# Tuning a minibinder against a DUF305 protein

An asparagine sits on one helix of this target, offering a side chain that can both donate and accept hydrogen bonds amid leucine, isoleucine and alanine neighbors. The target is a DUF305 domain-containing protein from Alphaproteobacteria, and its designed partner was an 89-residue helical minibinder. Every structure and binding outcome here was computed, and none was measured.

Target sequence: MNTVKTLFATTLVATTFAFAAHAQDPVFQLPEQCNVVPAMGAMAHGAMGHGGMHGDQSGDMGSGMMGMMDMEDVDLESMPEHVQDNMRRMMISMPAMQDGMMNEDADVAFACGMIAHHQGAIDMAQVLIAHGKDPQMLALANQIIAAQVVEMEEMRNWLAENAN

Starting binder: DDDEIKALRVALDNARAYQSRKPPDNPQIAVQQLQQFIIVLELNINRIKDDDDPDIKELREELEVELKKLQKDYEKYAAIHEKLKAAAA

Folding the sequences together gives this model.
């Protein structure tokens, strides 16, 4: 009895996401309590994906580290893989840090900015573990990740309790 | 080689220490933490997956045991988080 209908085919695709967590992981986002409008400051799409970023933000992004990298035609793809990986991750964490630290409440700005800052540090440490060769740096990278994950929990809990 | 074993043992010890802690009350935070530790262990295991040194092979097996524990916990808290999201919708 082969009554497998087209409905069963769709469930097969969904299960592969659980086994490939890295490839399907959500992009880093600040906690809701940071009150960040979904930033159109995705640096690769600043002019097209804008949400009012053109005047001040395009100047910052264009003259910033991300904007300068975008002005190089194919240089990123010609760079070592750890440079490419760091740049792609930084394009997410750096705007999040800027957005988070602009909160009107200084305590919220610290927590939100530092959560994004810690994600950037974790990202660099992960890139080092994937590509690095030095055991002292490997040990340091592993330790940085463990410590900063705990610090991010403290800040996320504080935001959930205090910045609702 | 001894230095690399020590560095990889840092990752192992951190995963074990994390597993001995009380999990966060918020399942979304638990999922995020578990994801970071899983990524760390996978990266460290990948560095040594082709190394034939007996001490490194033993360490890889210890790392893989901890990875499986973290993945089991991840699935548990991810399911809890999804149920809470569905209830809030």
């Amino acid at each position: 009895m082969n009554t497998v209908k087209t409905l069963f085919a769709t469930t097969l695709v969904a299960t592969t996401f659980a086994f490939a967590a890295h490839a399907q992981d959500p992009v880093f986002q600040l906690p809701e309590q940071c009150n960040v409008v979904p930033a159109m400051g995705a640096m690769a799409h600043g002019a097209m994906g804008h949400g009012g970023m053109h005047g001040d933000q395009s100047g910052d992004m264009g003259s910033g580290m991300m904007g300068m990298m975008d002005m190089e035609d194919v240089d990123l793809e010609s760079m070592p893989e750890h440079v490419q990986d760091n740049m792609r991750r930084m394009m997410i964490s750096m705007p999040a840090m800027q957005d988070g630290m602009m909160n009107e409440d200084a305590d919220v700005a610290f927590a939100c900015g530092m959560i994004a800052h810690h994600q950037g540090a974790i990202d660099m440490a992960q890139v080092l573990i994937a590509h690095g060769k030095d055991p002292q740096m490997l040990a340091l990278a592993n330790q940085i990740i463990a410590a900063q994950v705990v610090e991010m929990e403290e800040m996320r809990n504080w935001l959930a309790e205090n910045a609702n | 080689d001894d230095d690399e074993i020590k560095a990889l043992r840092v990752a192992l010890d951190n995963a074990r220490a994390y597993q001995s802690r009380k999990p966060p009350d918020n399942p979304q935070i638990a999922v995020q933490q578990l994801q970071q530790f899983i990524i760390v262990l996978e990266l460290n295991i990948n560095r040594i997956k082709d190394d034939d040194d007996p001490d490194i092979k033993e360490l890889r097996e210890e790392l893989e045991v901890e990875l499986k524990k973290l993945q089991k916990d991840y699935e548990k808290y991810a399911a809890i988080h999804e149920k809470l999201k569905a209830a809030a919708a």

The binder's first two helices met the target around that asparagine, N142, with contacts extending to target E153 and R156. Each variant was compared with the parent sequence, meaning the best design up to that point.

## I39T and N44D

On the binder's second helix, I39 rested against target H22 and Q126, and N44 hydrogen-bonded to N142. When the variant's binding was modelled, the result was a large loss.

No reliable bound arrangement emerged. Aspartate adds charge and cannot donate a hydrogen bond as asparagine does, while threonine offers less nonpolar surface, so either could have contributed.

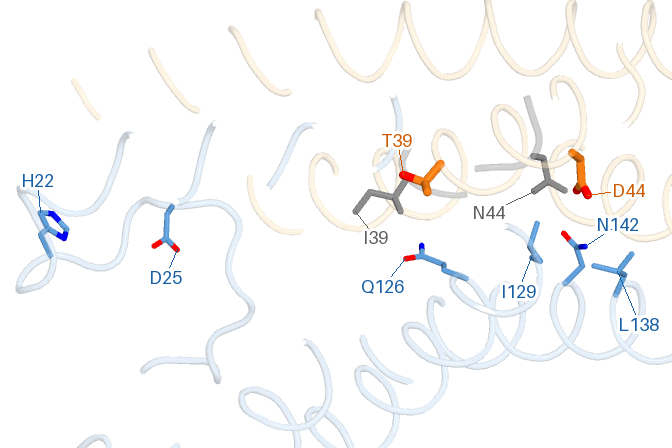
N44D and I39T near target H22, Q126 and N142, with old side chains gray, new ones orange and target residues blue. Here and below, any dashes link polar atoms that lie close in one sampled model; some don't hold up in repeat predictions, and the text doesn't count them.

## A7K and E42A

Binder A7, on the first helix, nestled against target P135, L138 and A139, with a backbone hydrogen bond to N142. E42, on the second, only grazed target H22. The predicted direction of binding was sharply downward.

The variant could not be placed with confidence. A long, charged lysine in alanine's snug spot seems the likelier cause, though it was not tested alone.

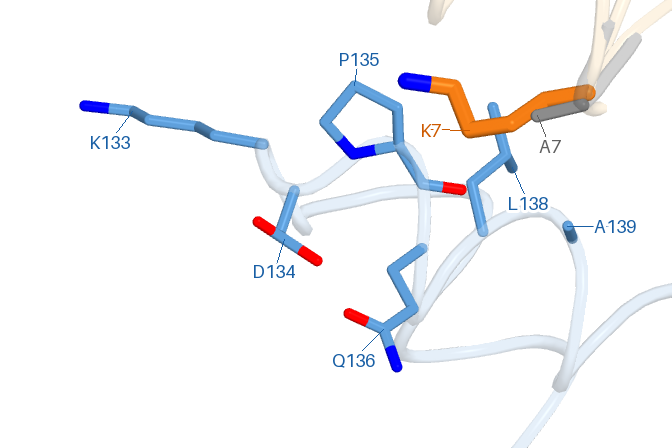
A7K laid onto the earlier design's pose, near target P135, L138 and A139.

## V10I and Q32N

Binder V10, on the first helix, touched target N142 and Q143, while Q32, on the second, hydrogen-bonded to R156. The pair was predicted to be unfavorable for binding.

I10 met target A139 and Q143, and N32 bonded to E153 instead of R156. The shorter amide may have been unable to reach the arginine.

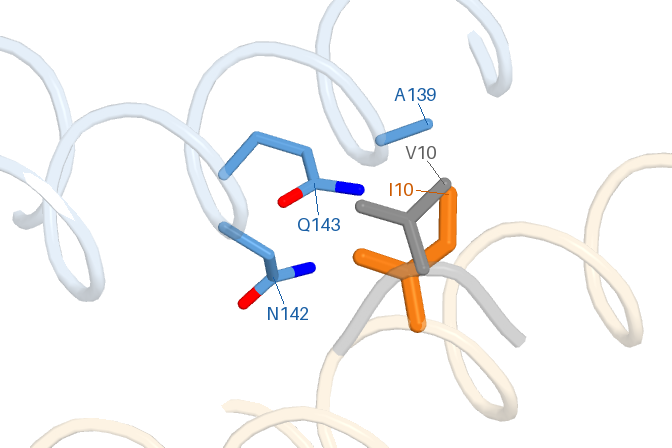
V10I beside target A139, N142 and Q143.

## P24R and V40M

Binder P24 lay in a loop against target E153, and V40, on the second helix, touched I145. With these mutations, predicted affinity rose, and both entered the parent sequence.

R24 found no lasting partner, while M40 reached target N142 as well as I145. Flexible methionine may have filled that space better, although replacing proline could also have relaxed the loop.

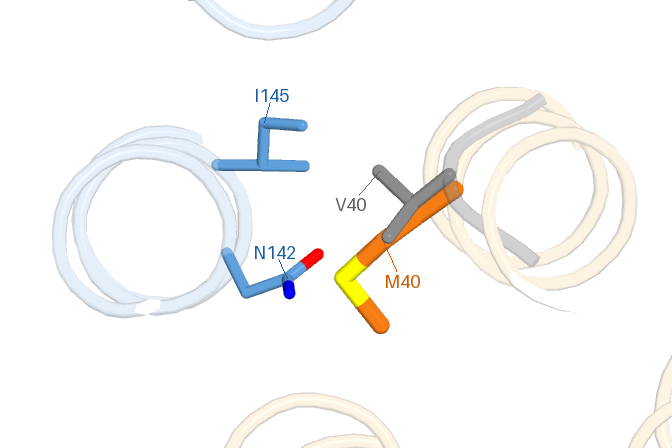
V40M beside target N142 and I145.

## A7I and A11K

Binder A7 contacted target L138, A139 and N142, and A11, a turn along the helix, also lay against N142. Set against the parent sequence, this variant was a far weaker binder in the prediction.

It had no dependable pose. Both replacements add bulk where the helix approached the target closely, so crowding is a reasonable guess.

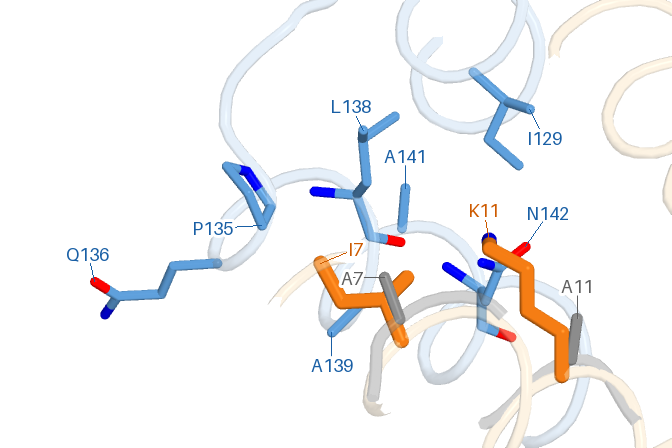
A7I and A11K laid onto the earlier design's pose, near target L138, A139 and N142.

## I29V

Binder I29, early in the second helix, leaned on target E153, R156 and N157. In the model, I29V seemed to favor complex formation, and it was carried forward.

V29 still touched E153 and R156. A smaller branched side chain may fit more easily among these polar residues, but the contacts alone do not explain the gain.

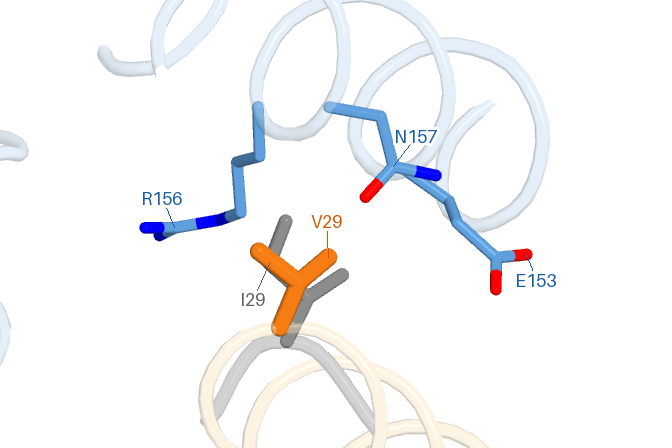
I29V beside target E153, R156 and N157.

## V10I and Q33S

Binder V10 touched target N142 and Q143. Q33, on the second helix, lay across V149, M152 and E153, hydrogen-bonding to R156 and the backbone of V149. The computed result was a gain in binding, and both mutations joined the parent sequence.

I10 added target A139 to its contacts. S33 simply hydrogen-bonded to E153, and neighboring binder Q32 settled against R156. Serine may have made room while suiting the acid, though the credit cannot be divided. Isoleucine's presence here also casts suspicion on Q32N for the earlier loss.

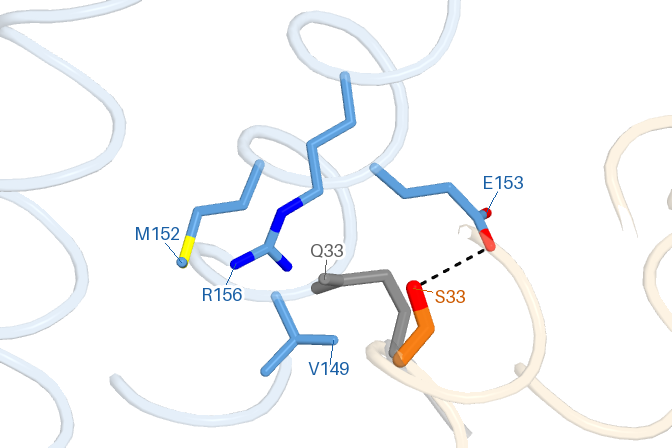
Q33S beside target V149, M152, E153 and R156.

## S33V and L43Y

Binder S33 bonded to target E153, and L43, farther along the helix, rested on Q126 and I129. Predicted binding went down.

V33 touched target V149 and E153 but had no hydroxyl to offer. Y43 additionally reached F19 and A130 and bonded to R89, while binder Q36 lost its bond to Q126. The wider contact perhaps failed to repay the lost polar pairings.

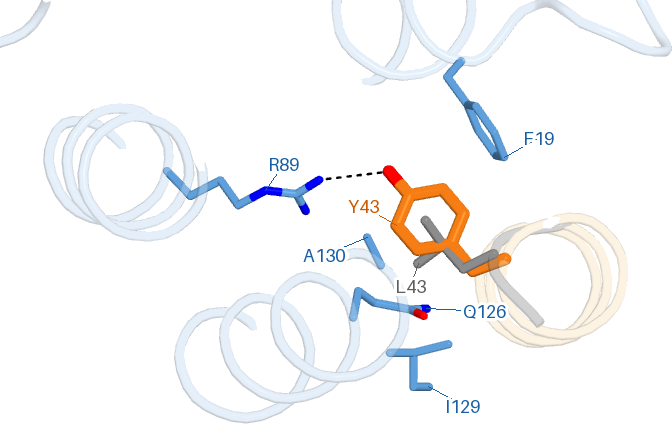
L43Y among target F19, R89, Q126, I129 and A130.

## V29T

In the parent sequence's model, binder V29 touched target E153, R156 and N157. V29T was predicted to be neutral for binding and was not adopted.

Threonine, similar in shape to valine, kept those neighbors and hydrogen-bonded to N157, while binder S33 lost its bond to E153. Size may matter more than polarity here.

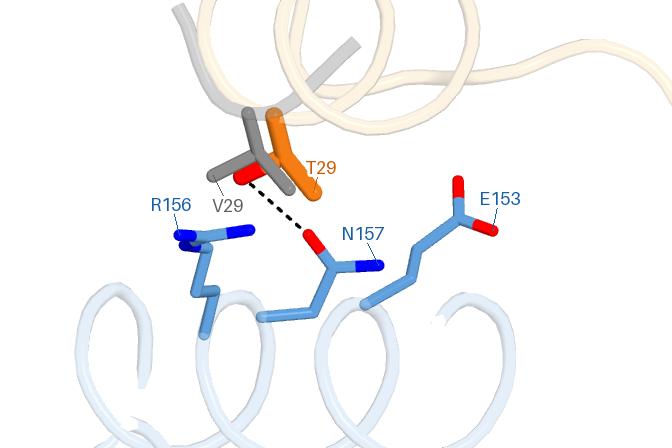
V29T beside target E153, R156 and N157.

## D3S and L67Y

Binder D3, near the chain's start, touched target P135, while L67, on the third helix, had no consistent contact. Modelled affinity stayed about where it was, so the parent sequence stood.

S3 still met P135, and Y67 only brushed target A18 and F19. Both positions were probably too peripheral to matter much.

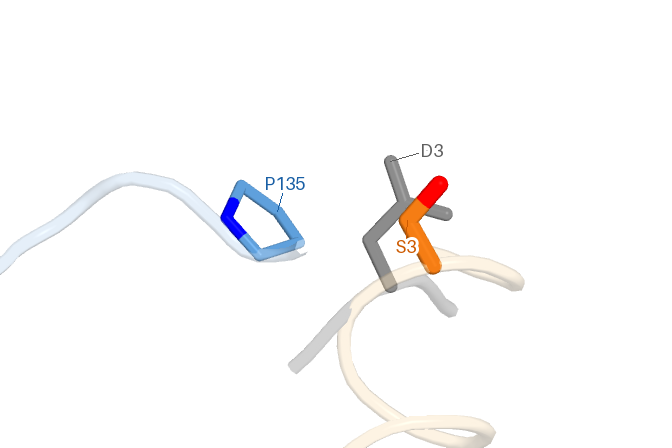
D3S beside target P135.

## A11T and Q36Y

Binder A11 lay against target N142, and Q36, midway along the second helix, bonded to Q126 and touched V149. The variant was a weaker predicted binder than the parent sequence.

T11 stayed on N142. Y36 bonded to target Q119 instead of Q126 and spread across I122, V149 and M152. Meanwhile, binder A7 lost its hold on L138 and N142, and I10 left A139, suggesting that added bulk had displaced the first helix.

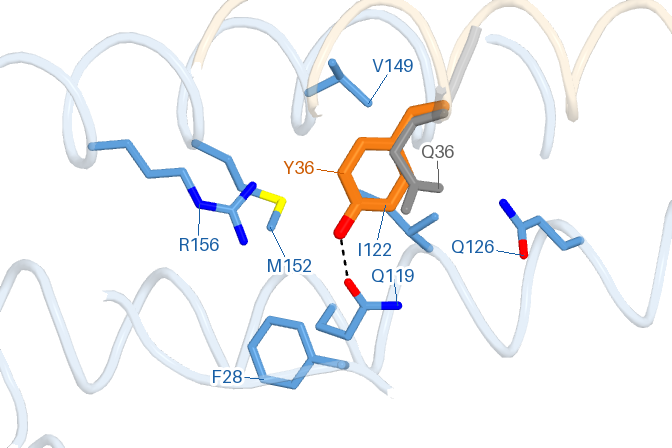
Q36Y among target Q119, I122, Q126, V149 and M152.

## R21W and N26T

In the binder's loop, R21 touched target V150 and formed a salt bridge with E153, while N26 skimmed N157 and A160. Computationally, the pair seemed to disfavor complex formation.

W21 made no persistent contact, and T26 barely reached N157. Binder K22 took over the salt bridge, but was apparently an incomplete substitute for arginine.

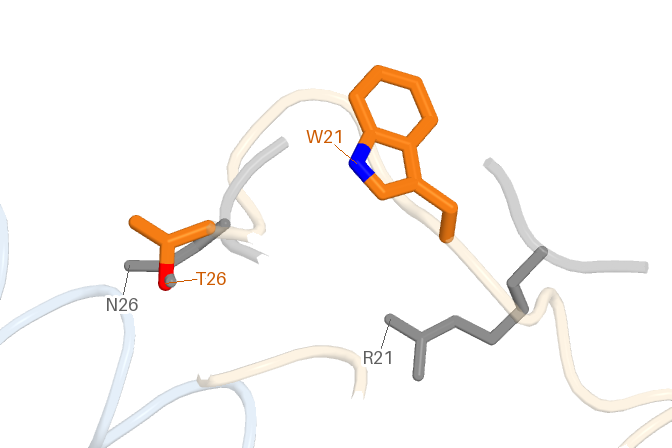
R21W and N26T, with the old binder laid onto the new pose and no target residue close enough to draw.

## A7N and I10Y

Binder A7 and I10 together covered target L138, A139, N142 and Q143. The modelled result was a loss of binding.

N7 bonded to the backbone of target P135 but gave up L138 and N142, and Y10 no longer touched A139. Binder A11 also left N142, and N14 lost its bond to Q143. Again, larger side chains may have unseated the first helix.

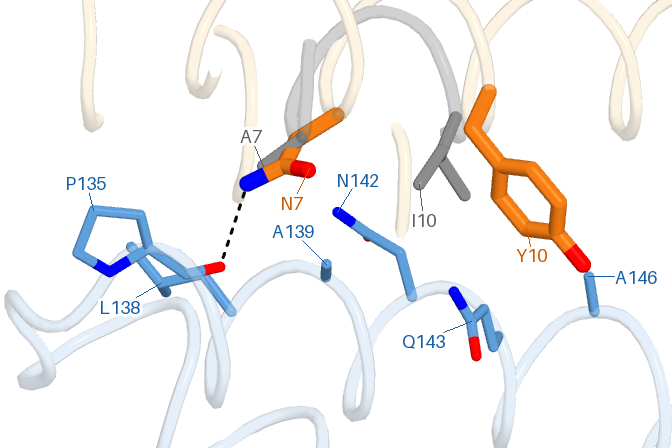
A7N and I10Y near target P135, A139, N142 and Q143.

## M40H and N44S

Binder M40 lay on target I145, and N44 hydrogen-bonded to N142. Predicted binding fell steeply.

H40 touched both target residues and bonded to N142, but S44 scarcely reached I129 or N142, and several first-helix contacts disappeared. Serine was probably too short, and polar histidine may have suited I145 less well than methionine.

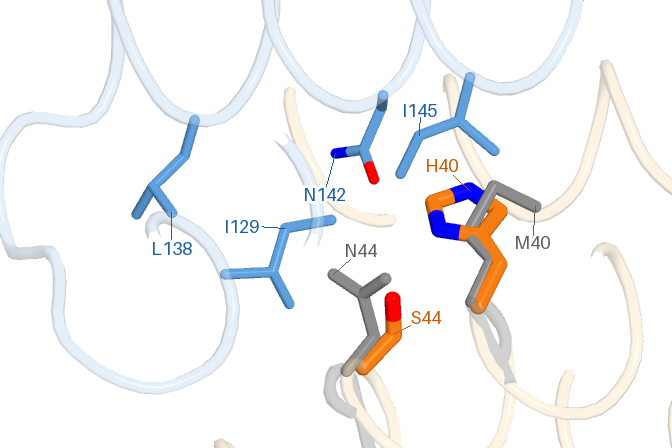
M40H and N44S near target I129, N142 and I145.

## I39T

Binder I39 now touched only target Q126. On its own, I39T was computed to be neutral for binding and was not kept.

T39 barely met Q126, while binder Q36 gained a bond to Q119. This tolerance points to N44D as the cause of the first variant's large loss, although the parent sequence had since changed.

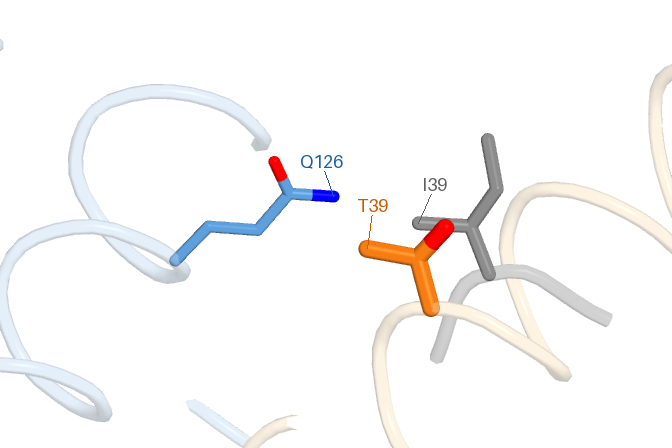
I39T beside target Q126.

## What this target wants

The best design combined V10I, P24R, I29V, Q33S and V40M. It had a confidently modelled interface and far better predicted binding than the starting binder.

Final binder: DDDEIKALRIALDNARAYQSRKPRDNPQVAVQSLQQFIIMLELNINRIKDDDDPDIKELREELEVELKKLQKDYEKYAAIHEKLKAAAA

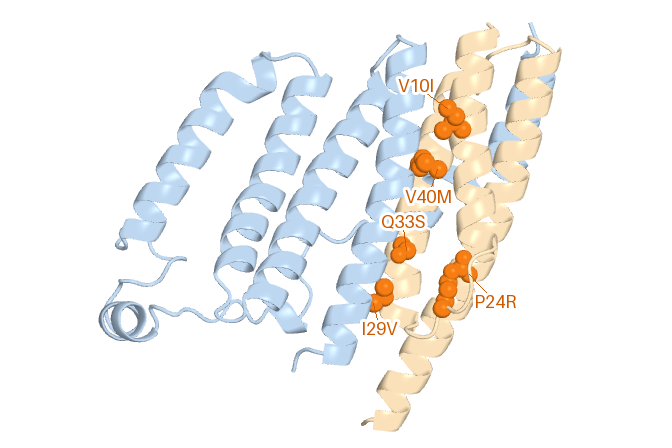
The final complex, with the target pale blue, the binder pale orange and side chains that differ from the start shown as orange spheres.

The predictions favor a close fit around target N142: alanines at binder positions 7 and 11, a neutral amide at 44, and nonpolar side chains such as I10 against A139 and M40 against I145. Nearby, binder F37, L43 and R47 covered target A146, V149, I129 and L138, though F37 and R47 were never varied.

Around target E153 and R156, they favor a positive charge at binder position 21, a small branched residue at 29, glutamine at 32 and a small hydrogen-bond donor at 33, with glutamine at 36 reaching Q126. Positions 3, 39 and 67 appeared tolerant.

The changes to avoid are enlarging 7 or 11, replacing N44 with an acid or a shorter residue, and placing large aromatics at 10, 21, 36 or 43. These preferences are inferred mostly from paired mutations, and extra contacts alone did not reliably improve predicted binding.